# Redesigning a minibinder at the strand edge of a phage ABA sandwich protein

The target, a phage ABA sandwich domain-containing protein from a marine sediment metagenome: MKEPTKEETAKFWTGYGFVWIPPVTPIAELDHFEKCIALSNWKYPDGSTYFWEHTEGEAVNGLPVIDLNNLFKYAVPKLRDYSENNTLWSIEFHWQGINISNAVECNVILDDSQFDGEGETEALALFWALNKVREAE

The starting binder, 92 residues long: SDDEEERRRPRVSVEPSEDEDGNINVTLRFSGDLPNPARLGDSPLMRLARFAFDAVKDGDYDQIHALLEENPELREEFIELFGDDGEEVLRR

This is the structural model for those sequences.
């Protein structure tokens, strides 16, 4: 799978408990720069708030970048909330044909369901698997 | 209840294989009720898994043990993530 778009990333994180903070001033009345800042204001599941001016090296436009650290930090712990038994059953990474390909497959197994993702990196494969968990809700 | 408790035990396994077309495949599995899932992404555990693939392919677990002796922080992070069961996996 290819890199997610900004829209796909925002939908993904929203499904994992991130909440966009709309501006007080309606977006239609904001100039281009003000709109960029407003679209970058998010409340994280731990209750912290990230604004454009608070962006650190691991956050872009107020949301975590898609890497293994952020996926395991913010998304994987939420999988227990989707489980009937409130447990994570397994996450599997498969490097298929490593002598001929860089492709990575990830399987998220939750109760009796399996959610599969793939990409050229482990982070992309896990992202797309977790995105299918979100969509199944 | 014993089955449920066994399912929740955190585990890590690395399983190399060869398919019928001669392609070499590797599976890394994390399962169970992970005590510190958020910390998994902060460690080089995934890089360790890739290195372990090469060692398992050669049948040489001594390379894994040598790496952990030279980088004790990797062992501690692995054990922190998976508890005593992770330590048992690493002893192989």

The binder's second strand pairs with the target's backbone at I91, F93 and W95. Beside this pairing, binder helices cover target residues L68, F72, F93 and W95, while salt bridges reach the target's R80, E92 and E122. All structures and binding outcomes here are computer predictions, not measurements. Each variant is made from the best design so far and compared with it, and edits always name binder residues.

## The pairing strand and its neighbours

We begin with F30->Y/L34->F. F30 pairs with target I91 and rests on F93, while L34, in the following loop, only grazes target R80. The variant scores far above the start, and both edits are carried forward. Y30 keeps the old contacts and adds target F72, and F34 lies against target W89. Better coverage of these aromatic residues probably helps, though the credit cannot be divided.

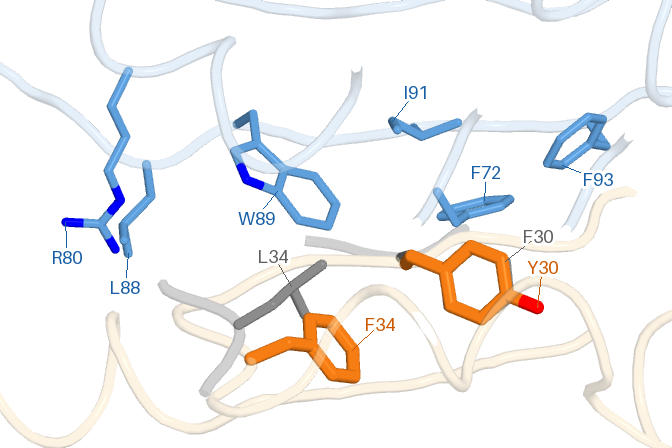
F30->Y/L34->F near target F72, W89 and F93, with old side chains gray, new ones orange and target residues blue. Only one of the repeated predictions is pictured each time, with dashes for its possible hydrogen bonds; the text follows the consensus of the predictions, so the two can differ.

L28->S/F53->D changes a strand residue lying on target F93 and W95, and a helix residue covering target W95, Q96 and G97. It is predicted to be very harmful, and the model cannot place the binder reliably. Small polar groups probably make poor cover for the target's rings.

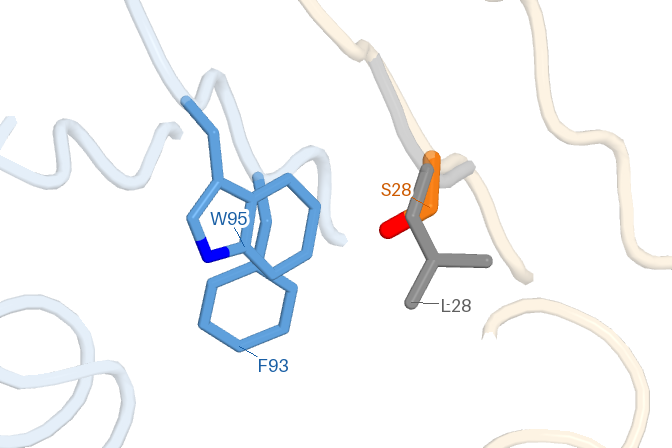
L28->S beside target F93 and W95.

In F34->Y/A49->E, the old residues touch target W89 and W95, respectively. This variant scores below the best design so far. Y34 still meets W89, but E49 hardly reaches W95, and binder F53 loses that ring too. A carboxylate may disturb this nonpolar patch, although the new hydroxyl could also contribute.

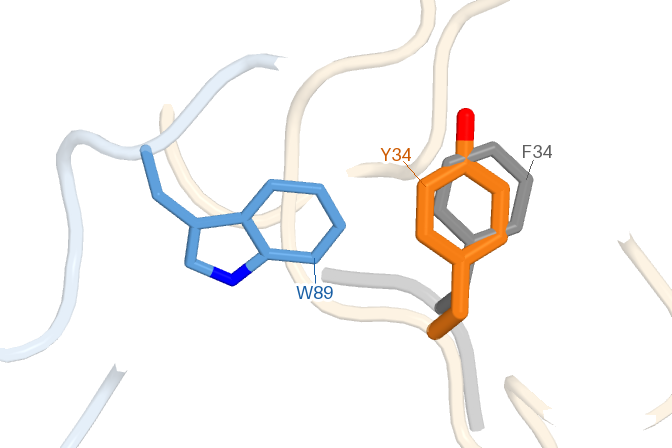
F34->Y beside target W89.

Y30->K/G32->F replaces the ring on target F72 and F93, along with a glycine that skims target L88 and W89. The pair is predicted to be very harmful, leaving no dependable model of the complex. Lysine may bring a charge into an aromatic environment, and phenylalanine may crowd the loop.

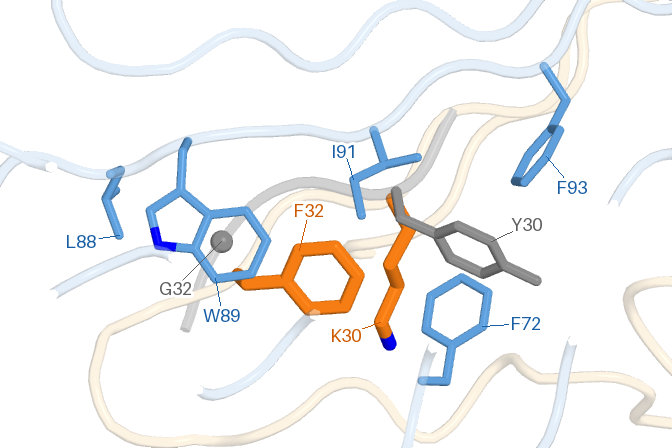
Y30->K/G32->F near target F72, L88, W89 and F93.

## The surface around target F72, F93 and W95

R7->H/L40->R edits an arginine that brushes target L88 and a leucine resting on target F72. The result scores far below the best design so far. The binder shifts, and neither new residue holds a steady contact. Losing the nonpolar partner of F72 seems the likelier cause.

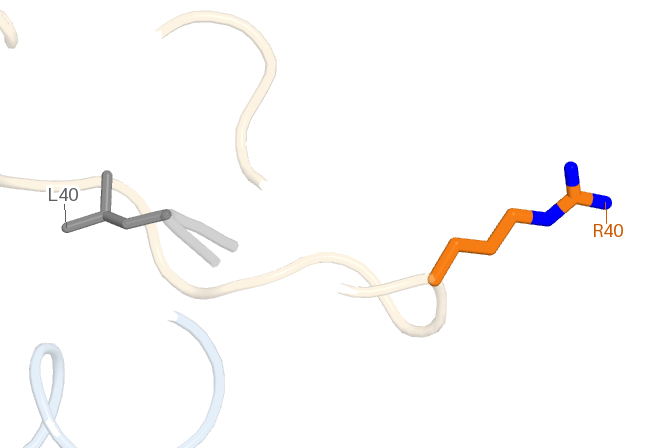
L40->R, with the earlier binder superimposed on the variant's pose and no target residue near enough to draw.

Next is L28->Y/M46->Q. Both old residues touch target F93 and W95, and M46 also reaches target L68 and E122. The prediction is that these edits are very harmful, with no trustworthy binding arrangement. Tyrosine may be too large here, and glutamine too polar to replace methionine.

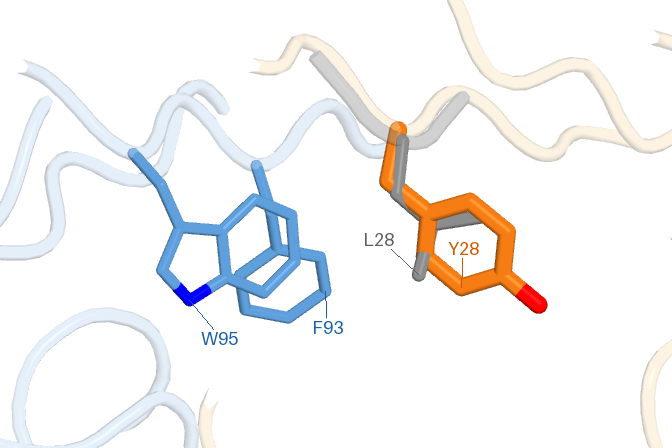
L28->Y beside target F93 and W95.

T27->N/L28->I alters the threonine hydrogen-bonded to target H94 and, again, the leucine on F93 and W95. Conservative as it looks, it scores far below the best design so far. N27 keeps its H94 contacts, but I28 loses the side-chain packing on F93, and binder M46 and A49 lose target L68 and W95, respectively. Leucine's exact shape may matter, as may threonine's greater preference for strands.

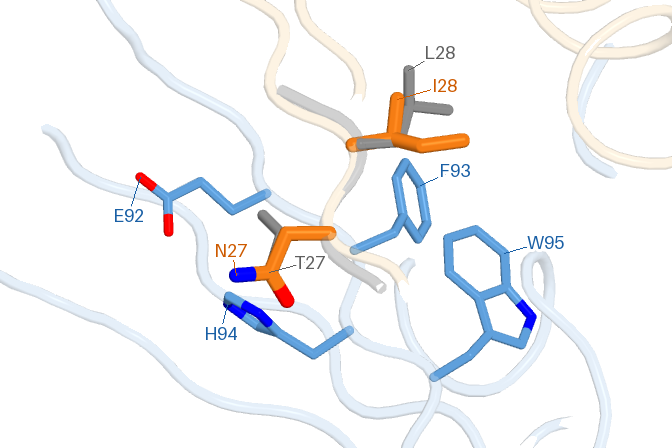
T27->N/L28->I along target E92, F93, H94 and W95.

A49->L/F53->A enlarges one helix residue touching target W95 and shrinks another that spans W95 to G97. The exchange is predicted to be harmless, but offers no gain and is not kept. L49 sits on W95, and A53 meets target I98. The leucine may make up for the missing ring.

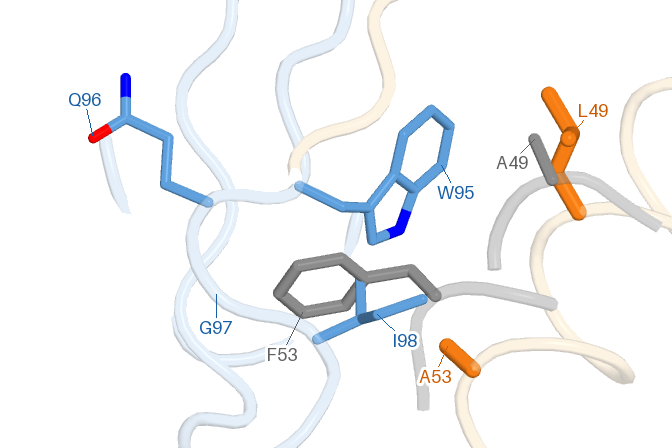
A49->L/F53->A near target W95, Q96, G97 and I98.

With S31->K/R50->L, the serine has only glancing contact with target W89 and S90, whereas the arginine lies on target W95 and forms a salt bridge with E122. This is predicted to be very harmful. The binder moves, K31 stays peripheral, and L50 has no stable partner. The lost salt bridge is a plausible explanation, since leucine lacks both the charge and the reach.

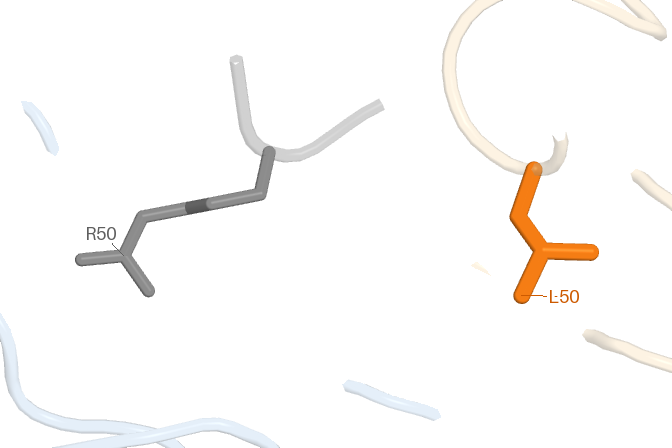
R50->L, with the earlier binder overlaid on the variant's pose and no target residue within drawing range.

## From the W89 loop to the G97 loop

S31->G/G32->N changes two residues at the fringe of target L88, W89 and S90. It scores about level with the best design so far and is set aside. N32 packs against W89 and hydrogen-bonds to its backbone, but binder F34 loses that ring. The gain and loss may cancel.

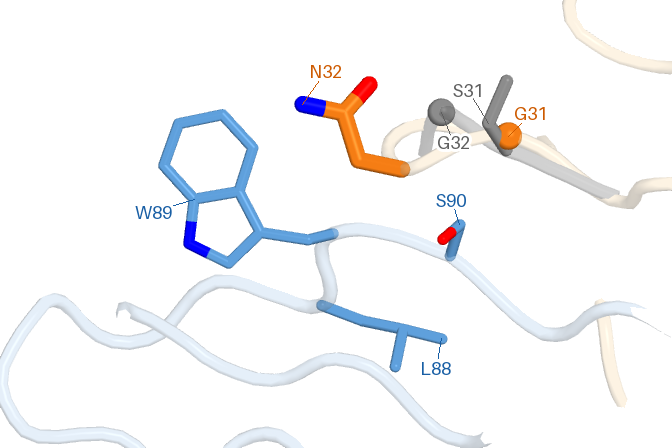
S31->G/G32->N near target L88, W89 and S90.

Y30->F/G41->L removes the hydroxyl from the ring on target F72 and F93, and enlarges a glycine lying just off target L68, N69 and F72. The variant falls far below the best design so far. F30 stays in place and L41 reaches L68, F72 and F93, yet binder D33 and A38 lose target L88 and K73. Leucine may act as a wedge, and the hydroxyl may be missed. New contacts need not mean a better fit.

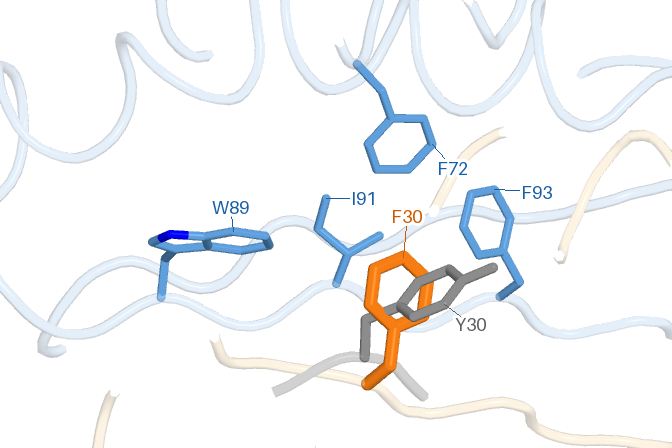
Y30->F near target F72, W89, I91 and F93.

F53->D/G83->S combines an edit to the ring over target W95, Q96 and G97 with one at a glycine that has no lasting target contact. It is predicted to be harmful. D53 touches only target I98, S83 finds no partner, and binder A49 loses W95. Uncovering W95 probably costs something. The milder drop than with L28->S/F53->D suggests that serine at 28 did damage of its own.

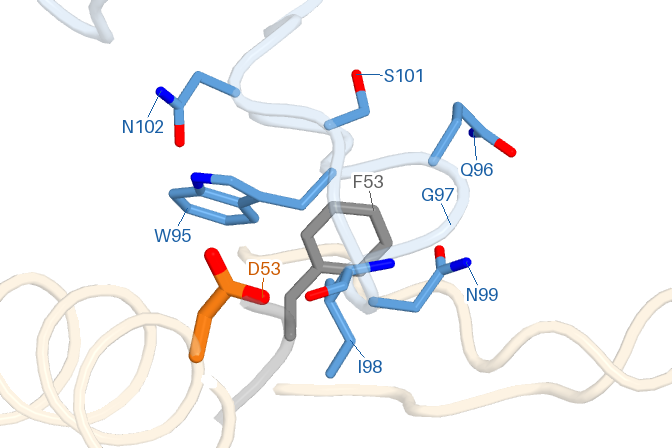
F53->D near target W95, Q96, G97 and I98.

In R8->Q/L28->Y, the arginine rests on target L88 and the leucine on F93 and W95. The design scores far below the best design so far, and its placement is uncertain. Both variants containing Y28 behave this way, which points toward a ring that does not fit.

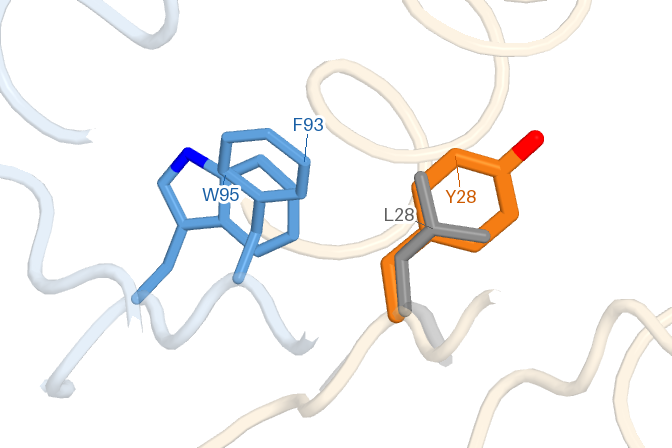
L28->Y next to target F93 and W95.

## The helices and the length of the strand

P37->A/L81->Q replaces a proline touching target P77 and a leucine without a steady target contact. The pair is predicted to be helpful and joins the best design so far. A37 only lightly touches target F72, V76 and W89, and Q81 gains no partner. The contacts do not explain the gain, though alanine may let its helix settle differently.

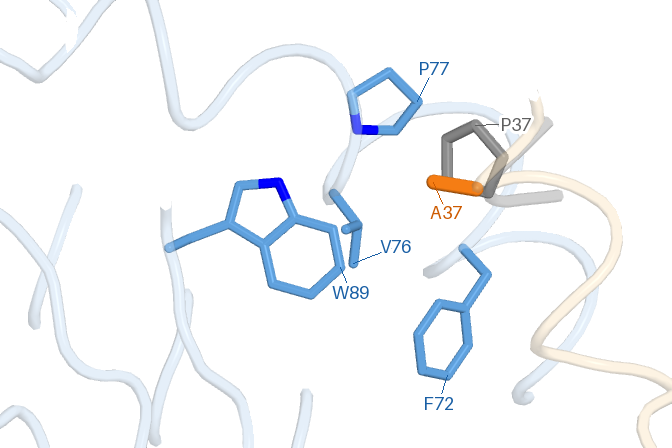
P37->A near target F72, V76, P77 and W89.

V26->F/T27->N edits the valine that pairs with and lies on target W95, and the threonine bonded to H94. It scores far below the new best design. Both replacements keep those contacts, and only binder K57's packing on target G97 is lost, which explains little. Phenylalanine may strain the fit, but N27, present in two large drops, is also suspect.

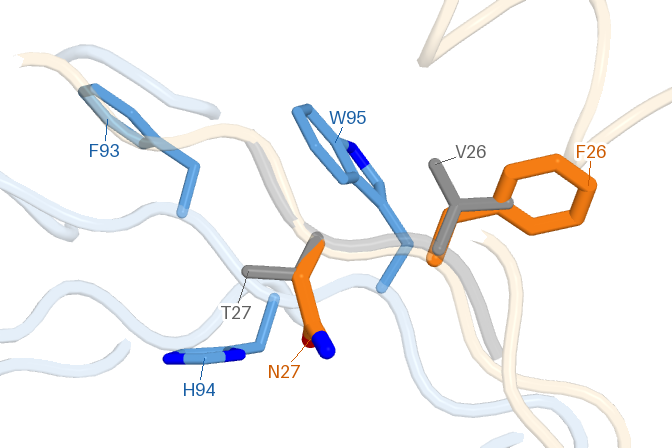
V26->F/T27->N along target F93, H94 and W95.

Y30->F/F53->Y removes a hydroxyl from the ring on target F93 and adds one to the ring over target W95, Q96 and G97. The combination is predicted to be harmful. Both rings keep their contacts, and Y53 hydrogen-bonds to the backbone of Q96. However, binder N25, M46 and K57 lose packing on target Q96, E122 and G97, respectively. Both returns to F30 score lower, suggesting that tyrosine is preferred, though neither tests it alone.

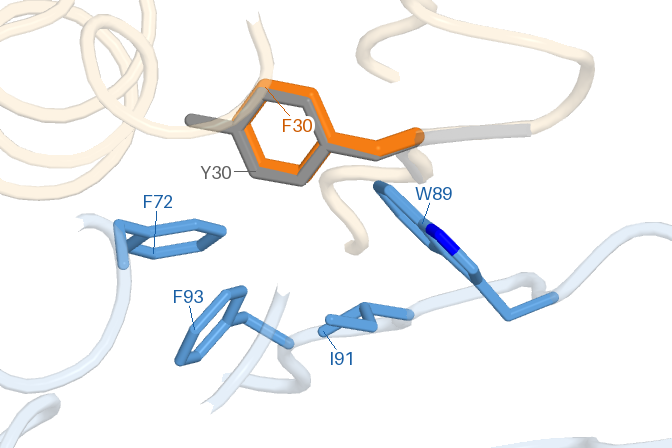
Y30->F beside target F72, W89, I91 and F93.

For I24->Y/F51->Y, the isoleucine bonds to target G97 through its backbone, and the phenylalanine makes no consistent target contact. This variant scores above the best design so far, so both edits are kept. Y24 retains the backbone bond and Y51 gains no partner. With contacts unchanged, the benefit may lie within the binder's own fold.

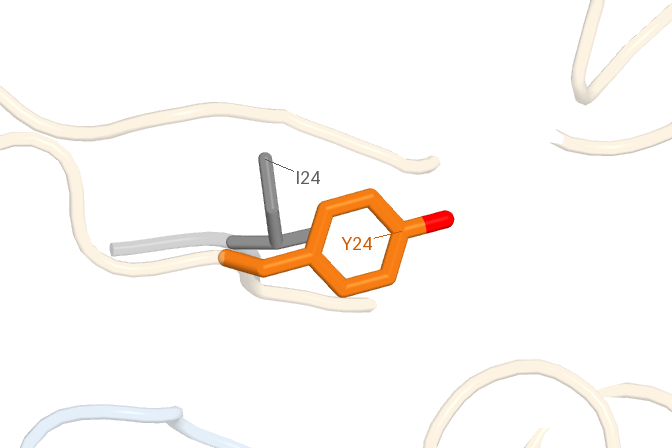
I24->Y, with no target residue close enough to be drawn.

R8->P/S31->Q replaces an arginine that touches target L88 near the like charge of R80, and a serine skirting target W89 and S90. The edits are predicted to be harmless but no better, and are not adopted. P8 loses contact, Q31 remains marginal, and binder G32 gains a backbone bond to W89. Relief from repulsion may offset the lost packing.

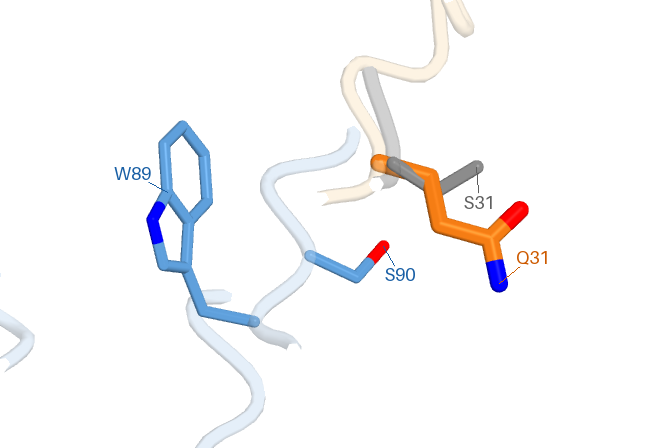
S31->Q beside target W89 and S90.

## What this target wants from a binder

The best design overall carries I24->Y/F30->Y/L34->F/P37->A/F51->Y/L81->Q. It scores far above the start, and its interface is predicted with confidence.

Its sequence: SDDEEERRRPRVSVEPSEDEDGNYNVTLRYSGDFPNAARLGDSPLMRLARYAFDAVKDGDYDQIHALLEENPELREEFIEQFGDDGEEVLRR

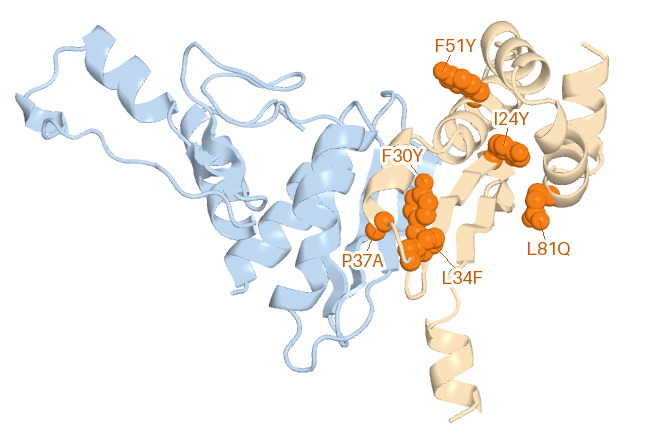
The final complex, with the target pale blue, the binder pale orange and side chains that differ from the start as orange spheres.

The predictions favor a binder strand that pairs with the target from I91 to G97, with nonpolar side chains fitted closely around the target's aromatic rings. Binder V26, L28 and M46 cover target W95, with the latter two also on F93. Leucine at 28 looks especially important, since every variant replacing it scores far lower. Tyrosine at 30 suits target F93, phenylalanine at 34 suits W89, and leucine at 40 suits F72. Binder positions 49 and 53 appear able to share the nonpolar bulk over W95.

Around this core, the predictions favor keeping binder T27 against target H94 and R50 against E122. Binder R29 and D33 also form salt bridges, with target E92 and R80, but were never varied. Binder positions 8 and 31 seem more tolerant.

The edits to avoid, by these predictions, are charges at binder positions 30, 40, 49 and 53, rings at 26, 28 and 32, and added bulk at 41. Because every edit came with a partner, these preferences remain inferences about the computed models.